# Substitutions in a minibinder against a Bacillota DUF86 protein

The target was a DUF86 domain-containing protein from Bacillota.

Target sequence: MELAWIIEHGLQLSIQVVLDIGTHILAEEGIIVDEYSNIFGELAELGVLPEKFARDISGMSGFRNILVHEYGKVDMEKVADIMNHHLNDFRQYARYIVKYLGWSF

Starting binder sequence: KKKKKKKKKKKILILLKKLFRLMAADVEHEANYPMGKMSESGGSDIEEIEELMDKLDQKLEAMEAEEKVEEKLEEAQ

Predicted starting complex, target first:
């Protein structure tokens, strides 16, 4: 079992939860998206995410698709690089969601 | 109705707790790849994630307690 495969699956699962949270928020606001790529833009329109942040993470859905469809072909250095750059993005995303819900940590 | 909105917020919080659990696992994997940015301190990130998870648990418990109180008041009225 390679560490890279564990990281790849963990990253894929994390991205899916991020998308699921966004989908539920949009549905609560009466917005239904056809594609995951639209979730972050719609969240920015609602003021849930800053527009720049939404753009910075917008590739997350595309990267998840690559991980799912090209399993085993992804450059492992790219996977590790994305992981290292996006851990803080997941944390920031969670903070914006908490703020949207009216809760402070 | 307010009750429905509270249930939907609770669902989002449950998903957010799941995200924090996954982030804790991701931080452990980061520790094996020392390409960190700005002197990545995995210990600090893990501690923050665990603290946020604890606060989420407290908020979820408080919401459930409020729901039970509201239900009992409605039944009494």
């Amino acid at each position: 079992m390679e560490l890279a495969w564990i990281i790849e699956h963990g990253l894929q699962l994390s991205i899916q939860v991020v998308l699921d949270i966004g989908t539920h928020i949009l549905a609560e606001e009466g917005i239904i998206v056809d594609e995951y790529s639209n979730i972050f833009g719609e969240l920015a329109e609602l003021g849930v995410l800053p527009e720049k942040f939404a753009r910075d993470i917008s590739g997350m859905s595309g990267f998840r698709n690559i991980l799912v469809h090209e399993y085993g072909k992804v450059d492992m250095e790219k996977v590790a690089d994305i992981m290292n750059h996006h851990l803080n993005d997941f944390r920031q995303y969670a903070r914006y969601i908490v703020k949207y819900l009216g809760w402070s940590f | 109705k307010k009750k429905k909105k509270k249930k939907k917020k609770k669902k989002i919080l449950i998903l957010l707790k799941k995200l924090f659990r996954l982030m804790a696992a991701d931080v452990e994997h980061e520790a094996n790849y020392p390409m960190g940015k700005m002197s990545e301190s995995g210990g600090s990130d893990i501690e923050e994630i665990e603290e946020l998870m604890d606060k989420l648990d407290q908020k979820l418990e408080a919401m459930e307690a409020e729901e039970k109180v509201e239900e009992k008041l409605e039944e009494a009225q």

All structures and binding effects described here were computed rather than measured, so read them as predictions.

## Lys55Glu

Lys55, in the binder's second helix, lay against target Phe105. Reversing its charge left predicted affinity about the same, and the starting design remained the reference, the best design so far on which each mutant was built. Glutamate still touched Phe105, suggesting that this contact did not need a positive charge.

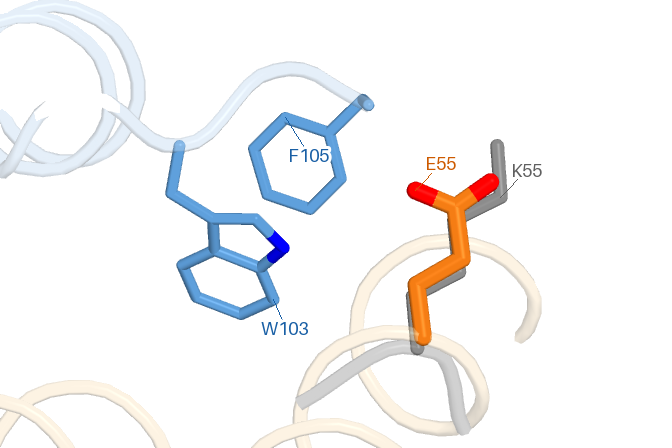
Lys55Glu, with the old side chain in gray, the new one in orange, and target Trp103 and Phe105 in blue. Only one of the repeated predictions is pictured each time, with dashes for its possible hydrogen bonds; the text counts only contacts that most of the models share.

## Leu16Trp and Met23Val

In the binder's first helix, Leu16 contacted target Ala94 and Ile97, while Met23 met target Phe90 and Arg91. The double mutant was expected to be a weaker binder and was dropped. It could not be placed reliably on the target; tryptophan may have been too bulky, but neither substitution was tested alone.

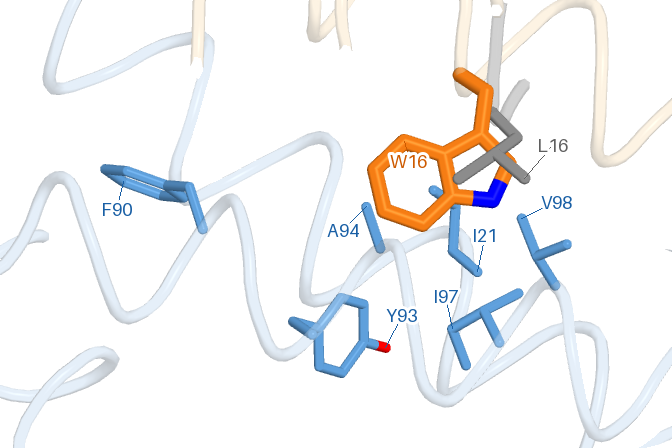
Leu16Trp among target residues including Ile21, Ala94 and Ile97.

## Phe20Asn

Phe20, in the first helix, rested on target Ala94. With asparagine there, predicted binding was essentially unchanged, and the reference stood. Asn20 made no lasting target contact, so the ring had probably contributed little.

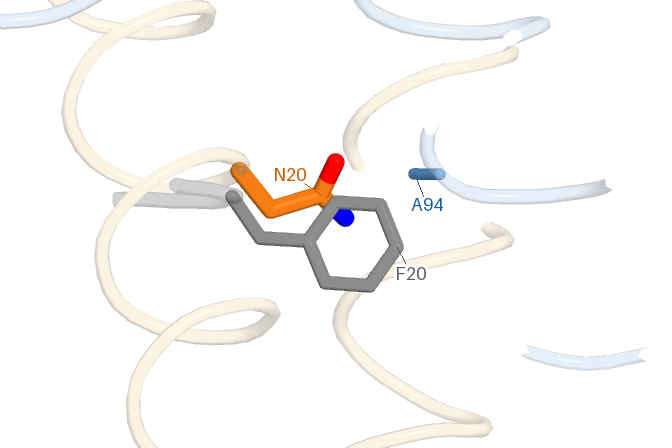
Phe20Asn near target Ala94.

## Leu19Tyr

Leu19, also in the first helix, sat against target Ser14, Val17 and Val18. Tyrosine was predicted to diminish binding and was not kept. No dependable bound arrangement emerged, perhaps because the large, hydroxyl-bearing ring fitted this mostly nonpolar patch poorly.

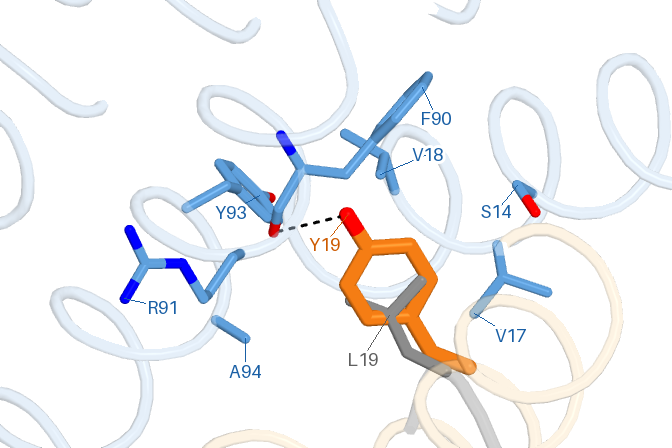
Leu19Tyr with nearby target residues, including Ser14, Val17, Val18 and Phe90.

## Lys8Ile and Leu56Phe

Lys8 in the first helix touched target Glu28, and Leu56 in the second touched target Phe105. The mutant was about as likely to bind, by the model, and was set aside. Ile8 kept the Glu28 contact and Phe56 added target Val98, while binder Leu15 exchanged target His24 for Val17. The extra contact brought no evident benefit.

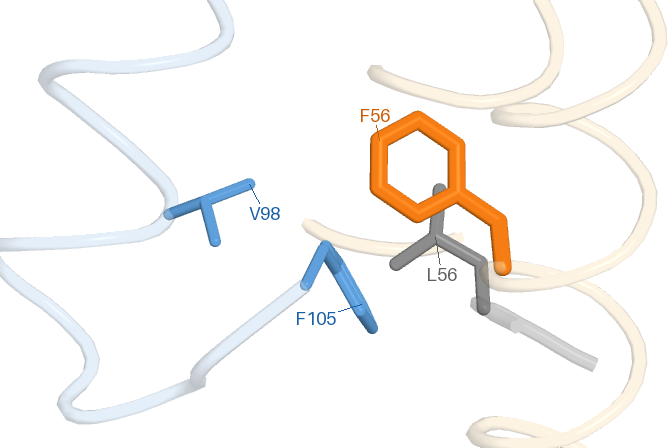
Leu56Phe beside target Val98 and Phe105.

## Lys5Arg and Leu15Val

Along the first helix, Lys5 grazed target Glu28, and Leu15 leaned on target Ile21 and His24. Together the substitutions were expected to reduce affinity, and both were discarded. The bound position became uncertain. Shortening Leu15 seemed the likelier cause, since it was more involved in the interface and valine also favors helices less.

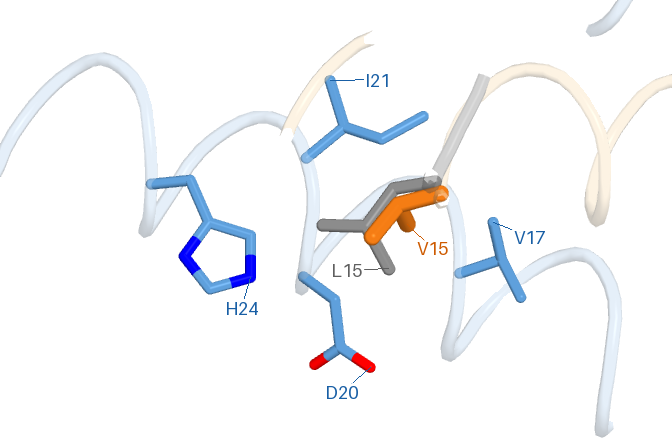
Leu15Val with target Val17, Asp20, Ile21 and His24.

## Leu19Thr

Threonine replaced the binder leucine that covered target Ser14, Val17 and Val18. The modelled interface deteriorated, so Leu19 stayed. As with tyrosine, no reliable complex emerged. Losses with both a larger and a smaller polar residue suggested that the site suited leucine's size and nonpolar character.

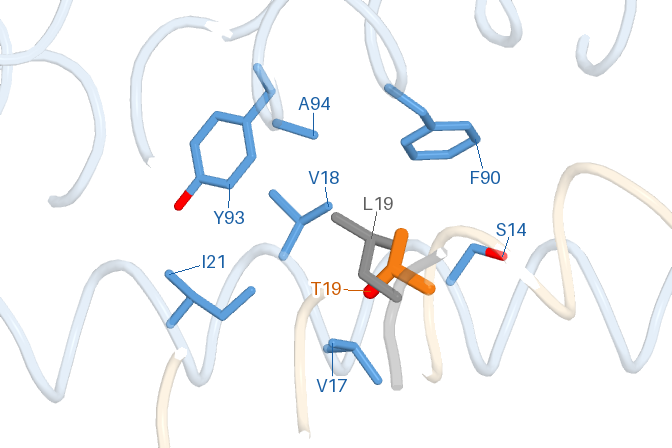
Leu19Thr amid target residues including Ser14, Val17, Val18 and Ile21.

## His29Val and Met63His

His29, late in the first helix, contacted target Ile6 and Ile7; Met63, in the second, only brushed target Trp103. Expected affinity held steady, and the reference was retained. Val29 still reached Ile7, whereas His63 had no stable partner and binder Val27 lost target Leu87. The lost contacts appeared dispensable in this combination.

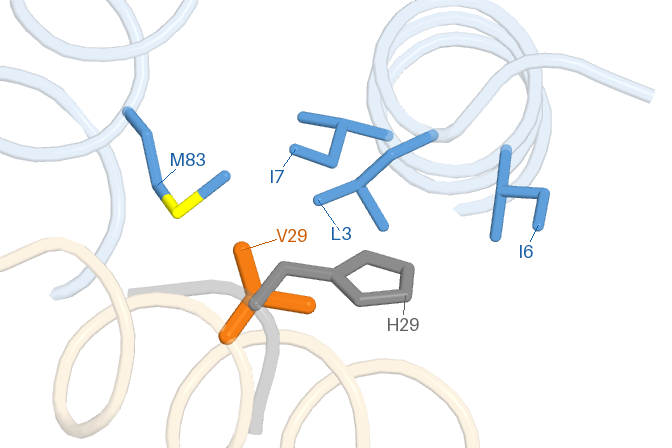
His29Val near target Leu3, Ile6, Ile7 and Met83.

## Lys17Ile and Phe20Leu

In the first helix, Lys17 had no persistent target contact, and Phe20 touched target Ala94. The pair was predicted to boost binding, and this mutant became the reference. Ile17 likewise found no partner, Leu20 only skimmed Ala94, and binder Lys9 gained target Trp103. These contacts did not readily explain the improvement, nor show which substitution mattered.

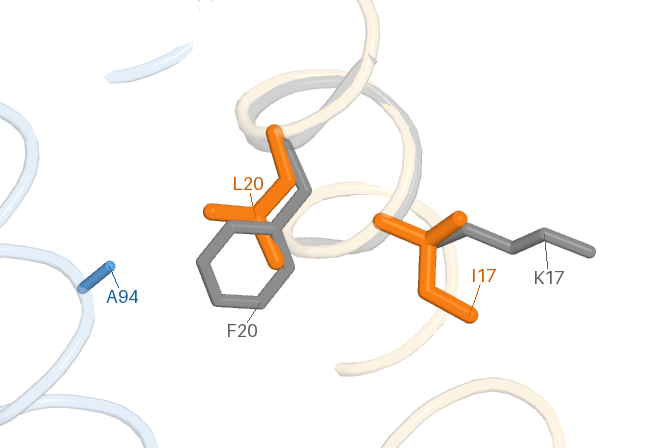
Phe20Leu and Lys17Ile with target Ala94.

## Lys8Phe and Asp45Leu

Binder Lys8 lay against target Glu28, while Asp45, in the second helix, touched target Leu87 and formed a salt bridge with target Arg91. The mutant was expected to be a stronger binder, and both substitutions were carried forward.

Phe8 spanned target Ile25, Glu28 and Tyr100, and Leu45 nestled against Leu87 and Arg91. Target Ile21 also traded binder Leu19 for Leu16. Added nonpolar burial at either substituted site may have outweighed the lost salt bridge; arginine offers a hydrocarbon stem as well as a charge.

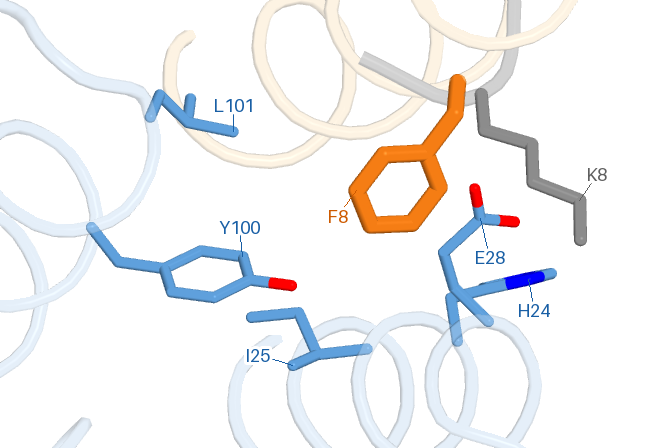
Lys8Phe with target His24, Ile25, Glu28, Tyr100 and Leu101.

## Glu30Ile and Gly42Asn

Glu30, in the first helix, touched target Met83, and Gly42, in the second, had no regular partner. The modelled interface improved, making this mutant the reference.

Ile30 contacted target Ile7 as well as Met83. Asn42 hydrogen-bonded to target Asn84 and touched target Leu87, and the backbone of binder Lys37 also bonded to Asn84. Removing a charge from a hydrophobic patch and adding polar anchors were both plausible causes, but they could not be separated.

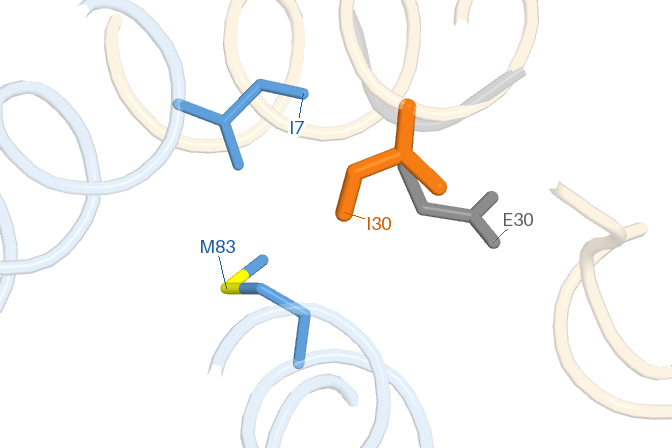
Glu30Ile beside target Ile7 and Met83.

## Phe8Leu and Leu16Phe

Binder Phe8 contacted target Ile25, Glu28 and Tyr100, and binder Leu16 met target Ile21, Ala94 and Ile97. Exchanging the two made the mutant less likely to bind, by the model, and the reference stood.

Leu8 kept only Glu28. Phe16 gained target Val98 and Trp103 but lost Ile21, and binder Lys9 lost its hold on target Leu101 and Trp103. Reduced coverage at position 8, extra bulk at position 16, or both could have been responsible.

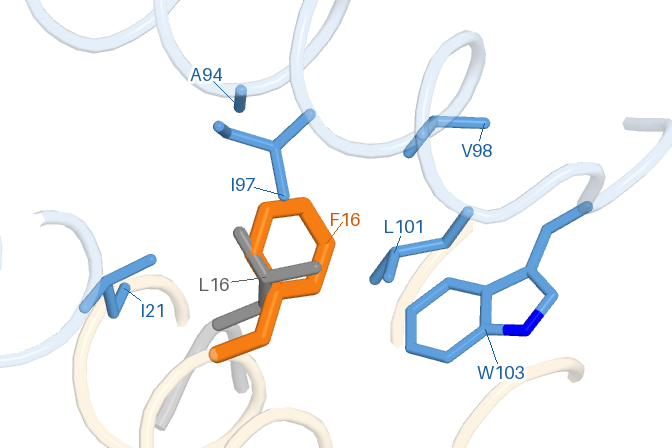
Leu16Phe among target Ile21, Ala94, Ile97, Val98, Leu101 and Trp103.

## Met23Ile

In the reference, Met23 of the first helix rested on target Phe90. Isoleucine was expected to enhance affinity and was adopted. Ile23 retained Phe90 and added target Ser14, while binder Ile30 reached target Ala80. A less flexible side chain of similar volume probably fitted more snugly. The smaller valine had been tried only alongside Leu16Trp, so it offered no clean comparison.

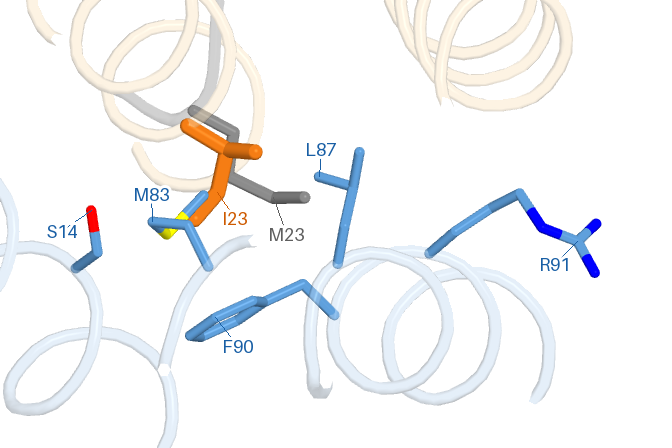
Met23Ile with target Ser14, Met83, Leu87, Phe90 and Arg91.

## His29Asn and Met63Leu

Binder His29 now touched target Leu3 and Ile7, and binder Met63 touched target Trp103. The substitutions were predicted to diminish binding and were rejected. Asn29 kept only Ile7, Leu63 disengaged, and binder Ser39 and Asn42 lost their hydrogen bonds to target Asn84. Since valine had been tolerated at position 29, a small polar residue may have suited this hydrophobic patch less, although the background and accompanying substitution differed.

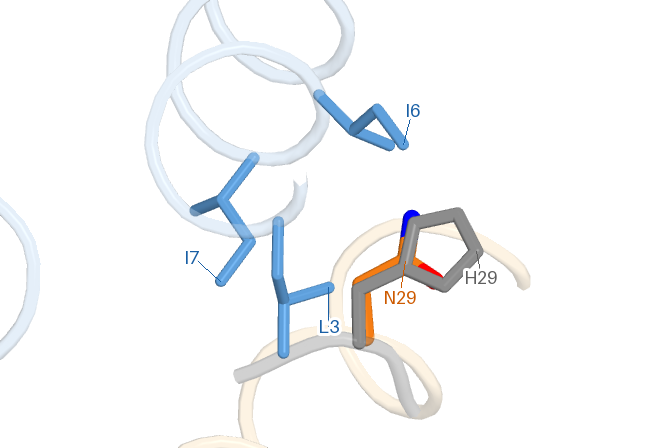
His29Asn near target Leu3, Ile6 and Ile7.

## Lys5Arg and Tyr33Met

Binder Lys5 lightly touched target Glu28, while Tyr33, in the loop between the helices, covered target Leu3, Ala4, Ile7 and Met76. Predicted affinity hardly moved, and neither substitution was kept. Arg5 formed salt bridges with target Glu28 and Glu29, but Met33 retained only Ile7 and Met76, and binder Asp26 lost its hydrogen bond to target Ser14. Gains and losses may have cancelled.

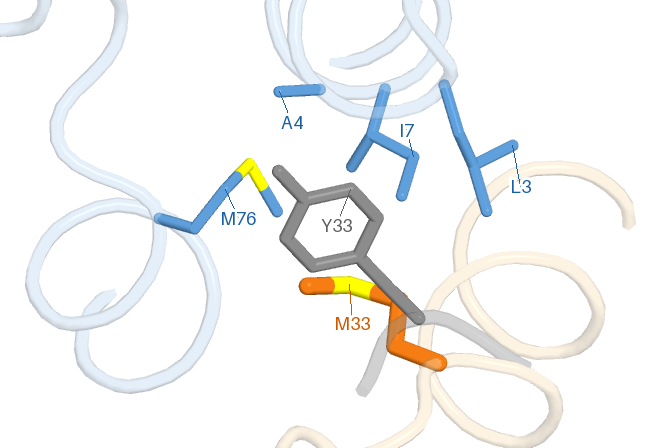
Tyr33Met with target Leu3, Ala4, Ile7 and Met76.

## Lys9Glu

Lys9, in the first helix, lay against target Leu101 and Trp103 and hydrogen-bonded to the Leu101 backbone. The mutant was expected to bind about as well as the reference, which stayed in place. Glu9 kept only Trp103. New contacts elsewhere, such as binder Leu19 with target Phe90, may have compensated.

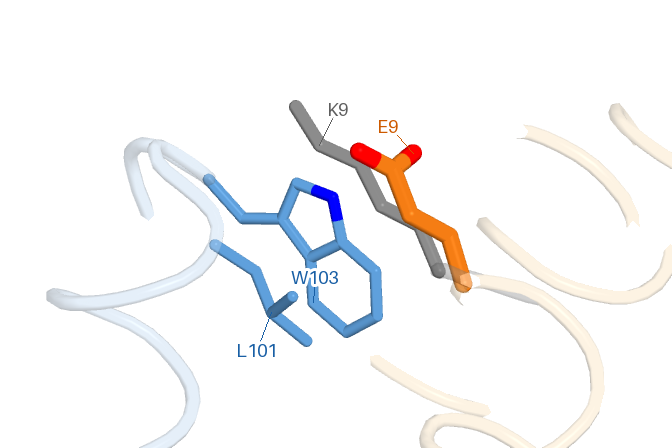
Lys9Glu beside target Leu101 and Trp103.

## Leu22Met

Leu22, in the first helix, contacted target Leu13 and Ser14. Methionine made no clear difference to predicted binding and was not adopted. It kept Leu13 and exchanged Ser14 for target Val17, suggesting that either nonpolar side chain could serve.

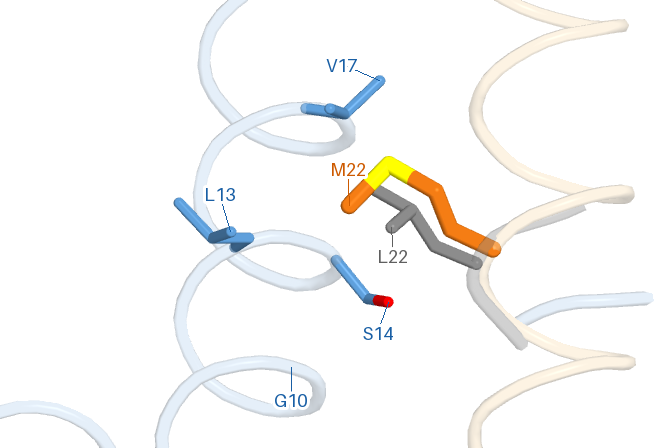
Leu22Met with target Gly10, Leu13, Ser14 and Val17.

## The final design

The best design was the reference established by Met23Ile, which also carried Lys8Phe, Lys17Ile, Phe20Leu, Glu30Ile, Gly42Asn and Asp45Leu. It was expected to be a far stronger binder than the starting design.

Final binder sequence: KKKKKKKFKKKILILLIKLLRLIAADVEHIANYPMGKMSESNGSLIEEIEELMDKLDQKLEAMEAEEKVEEKLEEAQ

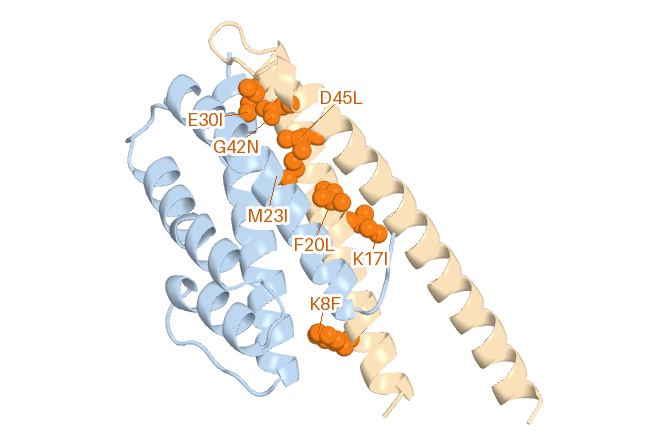
The final complex, with the target in pale blue, the binder in pale orange, and side chains that differ from the start as orange spheres.

## What the target wanted from a binder

The predictions favored a nonpolar face along the binder's first helix: leucines at 15, 16 and 19 against target Val17, Val18, Ile21, Ala94 and Ile97, and isoleucine at 23 against target Phe90. Met23Ile was the only gain traced to a single substitution.

Paired substitutions supported an aromatic ring at binder position 8, aliphatic residues in place of acids at 30 and 45, and an asparagine at 42 bonded to target Asn84. Binder Ile17 and Leu20 were favored together for unclear reasons, while positions 9, 22 and 55 tolerated the alternatives tried.

The predictions argued most directly against tyrosine or threonine at binder position 19. With less certainty, because each came with another substitution, they also disfavored aromatic residues at 16, valine at 15, leucine in place of Phe8, and asparagine at 29 combined with leucine at 63.